The target is a glycerol-3-phosphate dehydrogenase C-terminal domain-containing protein from Gammaproteobacteria.

Target sequence: GDGGGVDALLPALQACYPQLPEALLHGLARRHGTRTRALLGDAQTVEALGMHFGAGLYAREVDYLVEHEWATHAEDVLWRRTHSGLRLDAAQQARLATYLATPLAPAQAPATNP

Starting minibinder: SEEERRRAIEILKKEAYEISRALRAAARRKGLDSEELRARVDEKERMVATDDQALASKGLLSLAVMLRKVRQQ

The predicted pose of the binder on its target:
Amino acid sequence: GDGGGVDALLPALQACYPQLPEALLHGLARRHGTRTRALLGDAQTVEALGMHFGAGLYAREVDYLVEHEWATHAEDVLWRRTHSGLRLDAAQQARLATYLATPLAPAQAPATNP
Amino acid sequence: SEEERRRAIEILKKEAYEISRALRAAARRKGLDSEELRARVDEKERMVATDDQALASKGLLSLAVMLRKVRQQ
């Protein structure tokens, strides 16, 4: 058996992030496993996750991938994460690309999804 | 459908070429416009120029990452 599945992680994540929707936490846990807490850090609300690109992909997750996965073929990793797991359409991908092209914004800067 | 796929590719190409132009301009302004950078940009533009949606998507994201890195210098 694999006792370290998403079901084992989710209760602790819900306790740490009670203001985040369960479905959001579940998706992050499925994609990132034990790294989910590092990804979320101090982000306690959906607003703190920043811009939403579609299919549950927020700026916080994108920033994490760029910062932590970047040295290991980050273009391929990000592509796989957005296509195999999230299924963004072309317009959503264009918005993500525009975001990626911009250097990381200061923490807590408000963003509106265009 | 074929029409939907063609529209998707057009969206991806338009954005990729806009990012590519910005990338080349930013690199020149920052003194980062090397033969190596130009070759890498050319490679990604070739991926985008195909009628393959997956390659166009991958090229778009690669160009965006490259532009981010140039702007961060």

All structures and binding effects described here are computed predictions, not measurements.

## Step 1: E15D+K58R+L60N+K69R

In the starting design, our first baseline, binder E15 touches target A94 and hydrogen-bonds to T98. Binder K58 forms a salt bridge with target D76 and lies against W79, while binder L60 and K69 meet target A97 and W70, respectively.

Predicted binding is greatly reduced, and no reliable complex emerges. L60N puts a polar amide against a nonpolar surface, a plausible cost, but the four mutations cannot be judged separately.

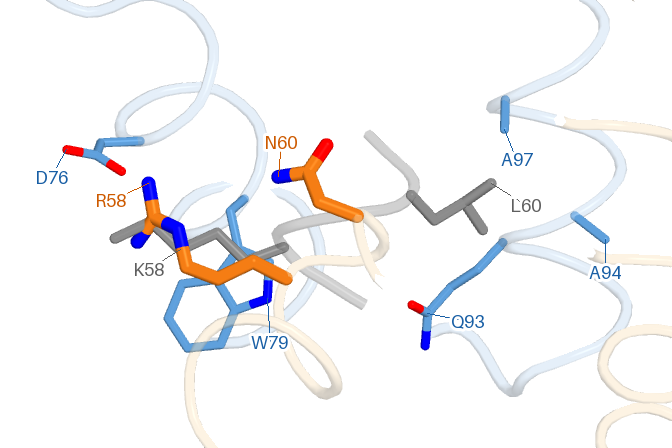
Binder L60N and K58R overlaid on the baseline pose near target D76, W79 and A97, with old side chains gray, new ones orange and target residues blue. Here and below, any dashes link polar atoms that lie close in one sampled model; a bond that most other predictions lack is treated as absent in the text.

## Step 2: I19Q+S57L+L60R+R68F

Binder I19 and L60 both rest on target A97, and binder S57 hydrogen-bonds to target Q93. Binder R68 lies among target V66, L100, A101, P103 and L104, hydrogen-bonding to the backbone of L100 and T102.

The variant ranks far worse, and its placement is uncertain. Phenylalanine cannot donate arginine's hydrogen bonds, and the partners of target A97 become polar. Either could contribute.

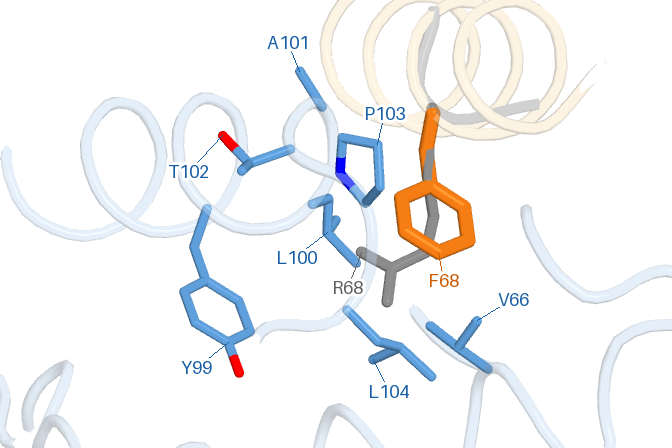
Binder R68F overlaid on the baseline pose, with target V66 and Y99 through L104.

## Step 3: R71H

Binder R71, near the end of helix 3, hydrogen-bonds to the backbone of target A101 and touches P103.

This mutation is predicted to be beneficial and joins the baseline. Histidine keeps both interactions, perhaps with less flexibility to give up on binding. Other contacts shift too: binder I19 reaches target A101, binder L61 trades target L96 for L78, and binder R68 leaves target A101 while gaining a hydrogen bond to the Y99 backbone.

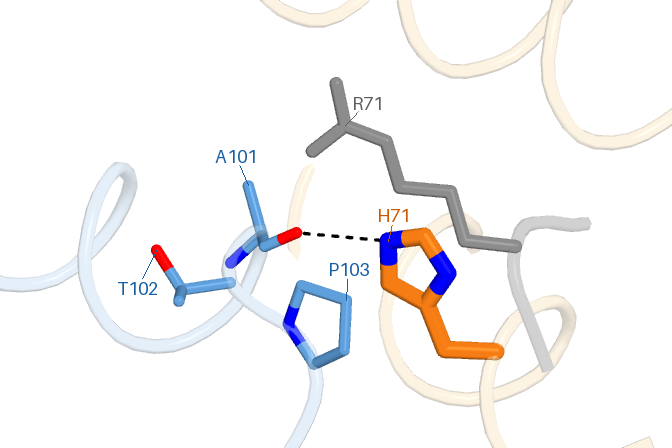
Binder R71H beside target A101, T102 and P103.

## Step 4: A64I

Binder A64, in helix 3, sits against target A97 and L100.

With isoleucine, predicted affinity falls sharply and the binder has no convincing docked position. A larger hydrophobic residue can help where there is a cavity to fill, but here the helices probably sit too close to admit one.

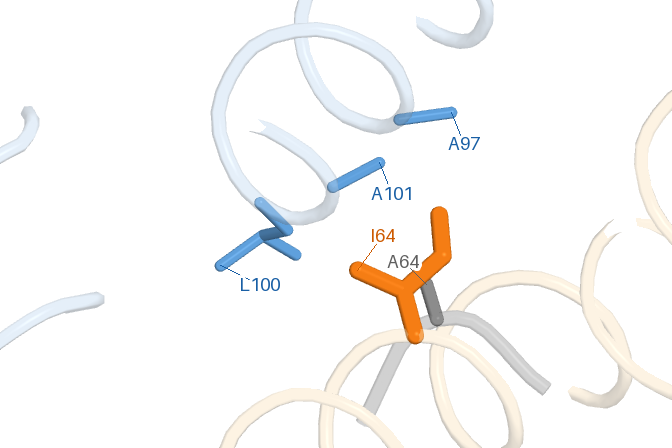
Binder A64I with target A97, L100 and A101.

## Step 5: R68E

In the current baseline, binder R68 forms a salt bridge with target D63, contacts V66, L100 and L104, and hydrogen-bonds to the backbone of Y99 and L100.

The charge reversal is predicted to be strongly deleterious, leaving no dependable pose. Glutamate would repel target D63 and cannot donate hydrogen bonds to backbone carbonyls. These carbonyls lie at the end of a target helix, a setting that generally suits a positive charge.

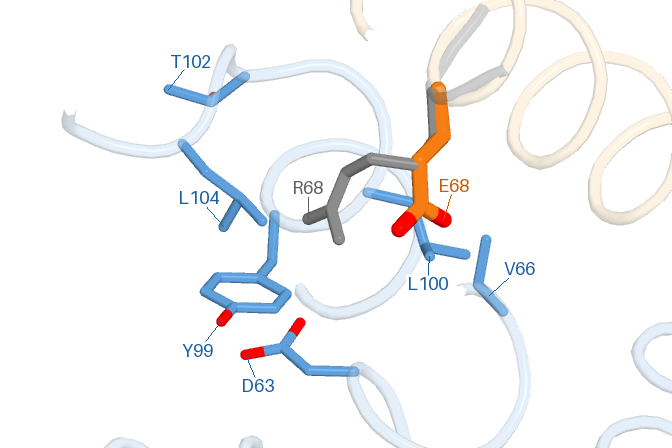
Binder R68E overlaid on the baseline pose near target D63, V66, Y99 and L100.

## Step 6: E15I+A64M+R68L+Q72Y

Binder E15 contacts target A94 and T98, binder A64 faces target A97 and L100, and binder R68 links target D63 with the backbone around L100. Binder Q72 only grazes target V66 and E67.

This is a much poorer predicted binder, with no settled binding mode. Enlarging A64 and removing R68 echo steps 4 and 5, so they are likely causes, though neither is isolated here.

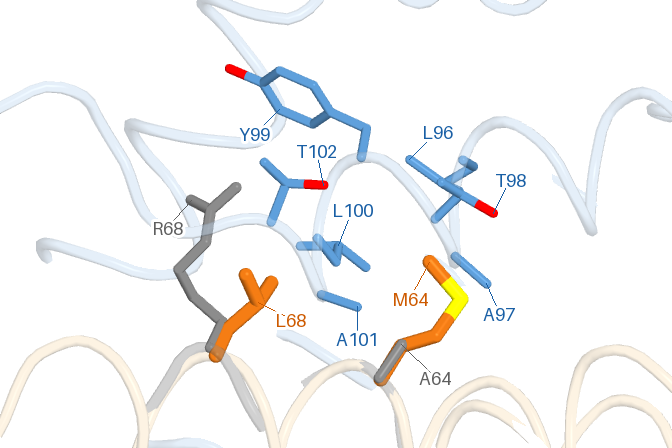
Binder R68L and A64M overlaid on the baseline pose along target L96 through T102.

## Step 7: A8G+I11M+E15A+S62G

In binder helix 1, A8 skims target A90, I11 rests on it, and E15 touches target A94 and hydrogen-bonds to T98. In helix 3, binder S62 hydrogen-bonds to target E75.

Predicted binding is improved, and all four mutations enter the baseline. Binder M11 now lies across target A91 and A94, while G8, A15 and G62 make only marginal contact. Binder S57 and V65 lose contact with target W79 and E75, respectively. Flexible methionine may suit this alanine-rich surface, but no mutation can take sole credit. In this combination, the hydrogen bonds from E15 and S62 appear dispensable.

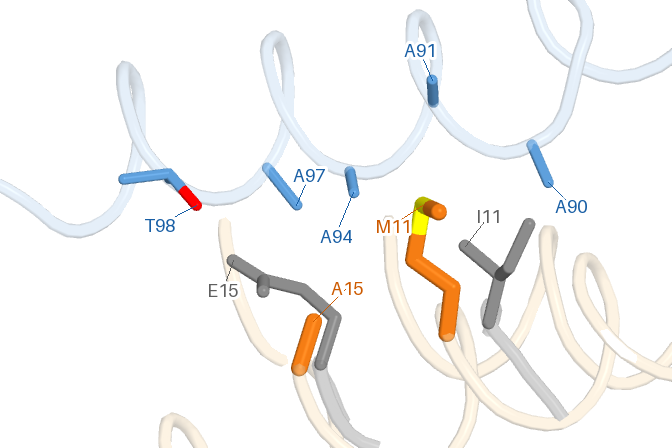
Binder I11M and E15A facing target A90, A91, A94, A97 and T98.

## Step 8: K44Y

Binder K44 reaches from helix 2 to form a salt bridge with target E75.

The tyrosine variant ranks worse. It still hydrogen-bonds to target E75, but binder V65 loses target A71 and binder R68 loses target V66. A neutral hydrogen bond seems an incomplete substitute for the charge pair.

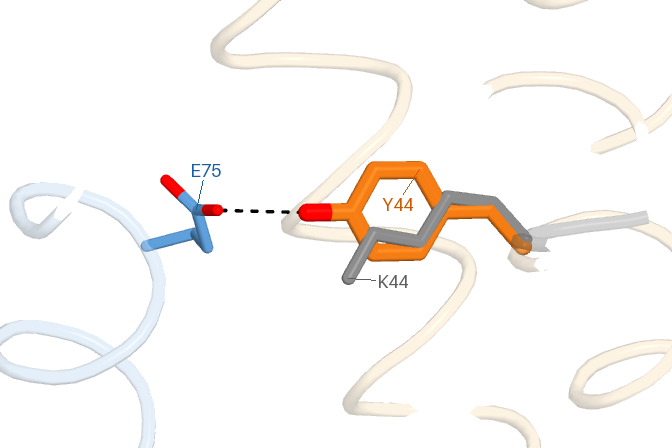
Binder K44Y beside target E75.

## Step 9: L61N

Binder L61, in helix 3, nestles against target L78 and W79.

Predicted affinity falls. Asparagine gives up that packing and hydrogen-bonds to target Q93. Binder S57 now touches Q93 without its former hydrogen bond, and binder V65 regains target E75. The new polar interaction probably cannot repay the loss of leucine from a hydrophobic patch.

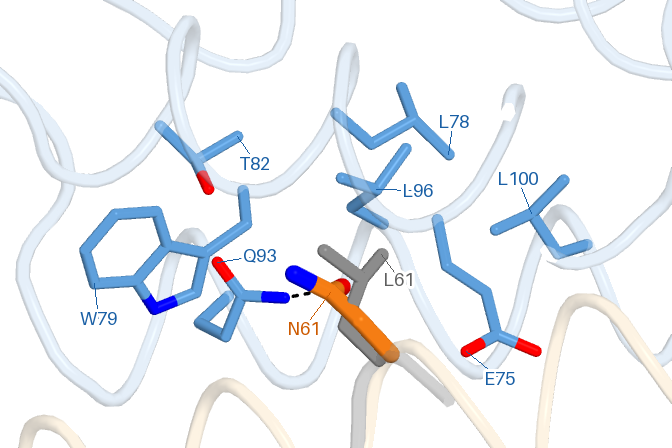
Binder L61N among target L78, W79, Q93 and L96.

## Step 10: L12E+I19L

Both positions belong to binder helix 1, where L12 covers target A90 and I19 spans target A97 and A101.

The pair is predicted to be highly deleterious. Binder E12 only brushes target A90, Q93 and A94, and binder L19 keeps target A101 but loses A97. Both mutations thin the nonpolar contact, and one adds a charge beside it, so the loss could come from either or both.

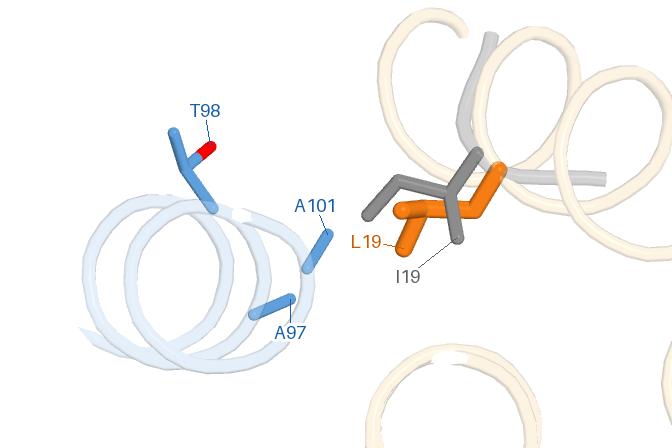
Binder I19L with target A97, T98 and A101.

## Step 11: A64I

The mutation from step 4 returns on a baseline that now includes the step 7 changes. Binder A64 still contacts target A97 and L100.

The variant again ranks far worse, with no trustworthy pose. The intervening changes have apparently made no room for a branched side chain.

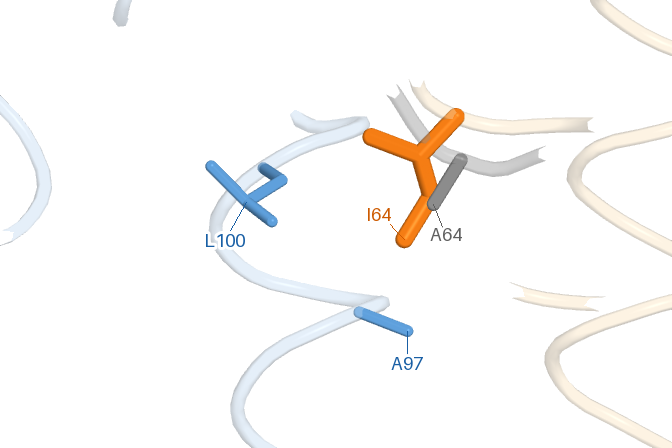
Binder A64I against target A97 and L100.

## Step 12: A64N

Binder A64, facing target A97 and L100, now becomes a polar residue.

Predicted binding is sharply reduced, and the complex cannot be modelled with confidence. Burying an amide may carry its own cost, but asparagine, isoleucine and methionine are all larger than alanine. Crowding is the simplest explanation that fits them all.

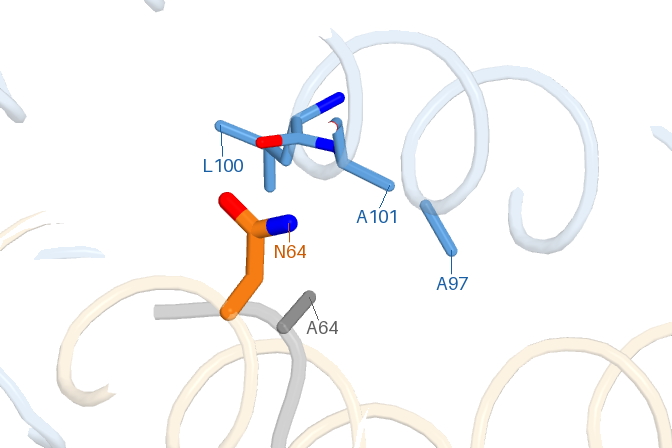
Binder A64N near target A97, L100 and A101.

## Step 13: G8A+L67A

Binder G8 makes glancing contact with target A90, and binder L67 leans on target A101.

Together the mutations are predicted to be roughly neutral, and the baseline is kept. Both alanines preserve the old contacts, while binder M11, S57 and L61 pick up target A90, W79 and E75, respectively. Unless the two effects cancel, neither glycine at 8 nor leucine's bulk at 67 matters much.

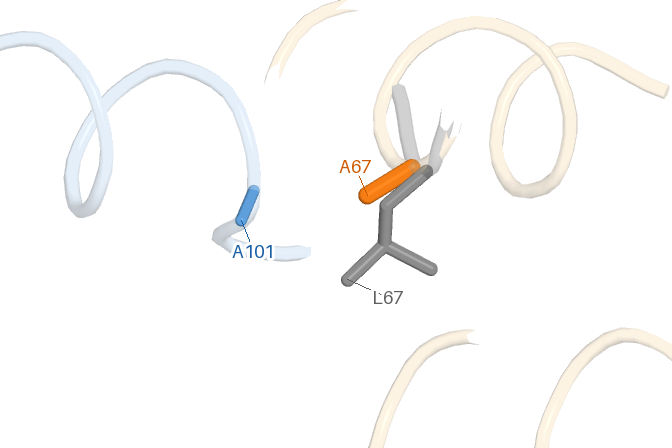
Binder L67A beside target A101.

## Step 14: L12S+K58F+G62R+L67R

Binder L12, K58 and L67 contact target A90, W79 and A101, respectively, while binder G62 just reaches target E75.

The result is a far poorer predicted binder whose docking is unresolved. Arginine at 62 could in principle pair with target E75, but it might also crowd the interface, and the set removes two leucines and a lysine that make contact. The cause cannot be narrowed to one mutation.

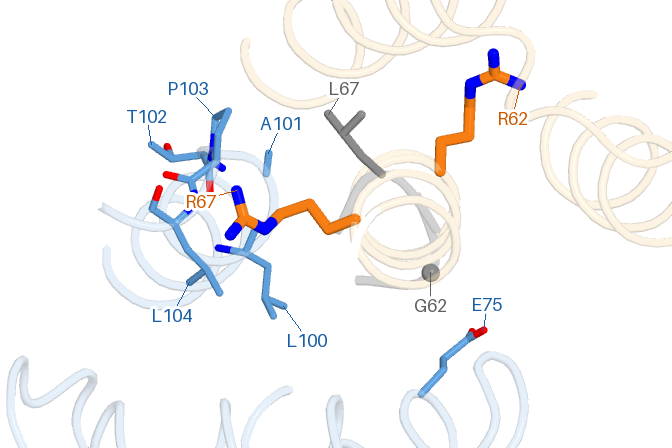
Binder L67R and G62R overlaid on the baseline pose near target E75, L100 and A101.

## Step 15: K44N

This step revisits binder K44 and its salt bridge with target E75.

Predicted affinity falls. The shorter asparagine makes no lasting target contact. Binder S57 gains a hydrogen bond to target H83, but binder V65 and R68 lose the same contacts as in step 8. That two very different neutral residues both rank worse suggests that lysine's charge matters.

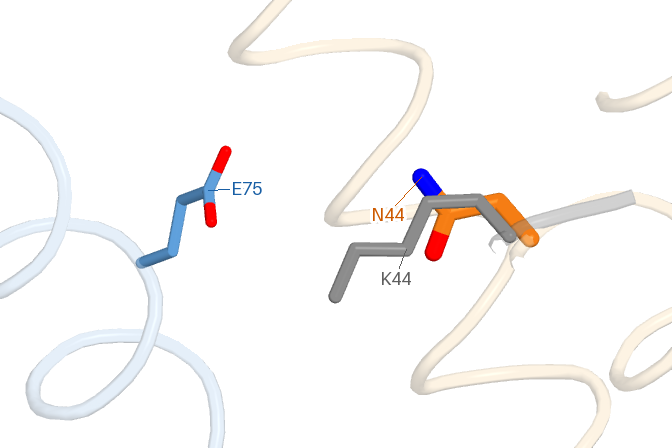
Binder K44N with target E75.

## Step 16: Q53E+S57T

Toward the start of helix 3, binder Q53 lightly touches target A90, and binder S57 hydrogen-bonds to target Q93.

The variant ranks better and becomes the baseline. Binder E53 remains peripheral, while T57 fits against target W79, H83 and Q93. The backbone of binder A54 gains a hydrogen bond to target W79, binder K58 forms a salt bridge with target E75, and binder L61 regains target L96. Threonine's extra methyl group plausibly fills space among these residues, though Q53E may also contribute.

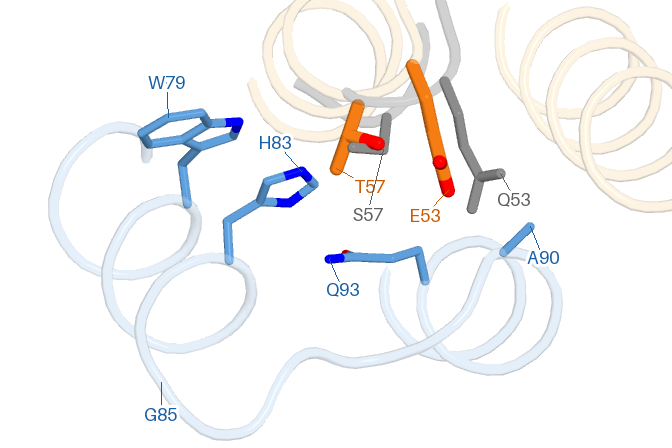
Binder S57T and Q53E near target W79, H83, A90 and Q93.

## Step 17: R40G

Binder R40, in helix 2, has only slight contact with target T72.

The mutation is predicted to be strongly deleterious and is not kept. Glycine makes no stable target contact, binder K58 loses its salt bridge with target E75, and binder V65 loses target V66. R40's own contact does not explain so large an effect. Glycine may loosen helix 2, or the lost charge may matter near the acidic target surface.

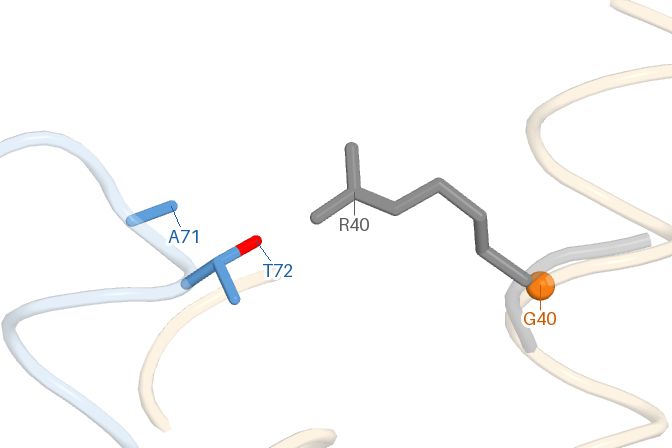
Binder R40G near target A71 and T72.

## The resulting design

The best design comes from step 16 and carries A8G+I11M+E15A+Q53E+S57T+S62G+R71H. It ranks far better than the start, and its interface is predicted with confidence.

Final sequence: SEEERRRGIEMLKKAAYEISRALRAAARRKGLDSEELRARVDEKERMVATDDEALATKGLLGLAVMLRKVHQQ

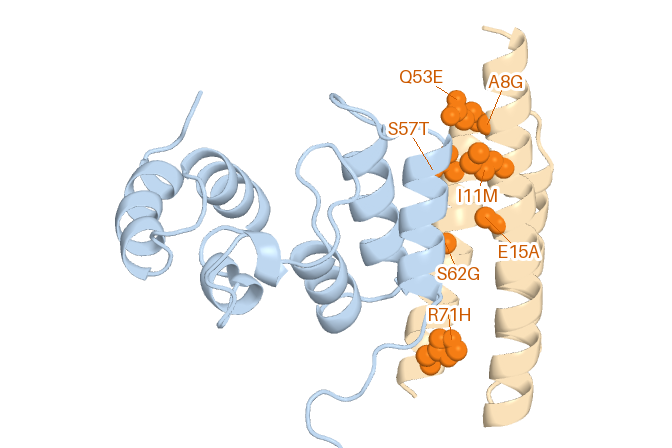
The final complex, with the target pale blue, the binder pale orange and side chains that differ from the start as orange spheres.

## What this target wants

The predictions favor a close nonpolar fit along binder helix 3, with alanine at 64 against target A97 and L100, and leucine at 61 against target L78, W79 and L96. Evidence from combined mutations also supports threonine at binder position 57, beside target W79 and H83, and hydrophobic residues at 11, 12, 19 and 60 over the target's alanines from A90 to A101.

Around this core, the predictions favor positive charges. Binder R68 engages target D63 and the backbone of Y99 and L100, and binder K44 pairs with target E75. Binder K58 bridges target E75 and D76, although it is never tested alone. At binder position 71, histidine is preferred to arginine against target A101 and P103.

The changes to avoid, by these predictions, are enlarging binder A64, making L61 polar, reversing the charge of R68, neutralizing K44 and replacing R40 with glycine, however peripheral that residue looks.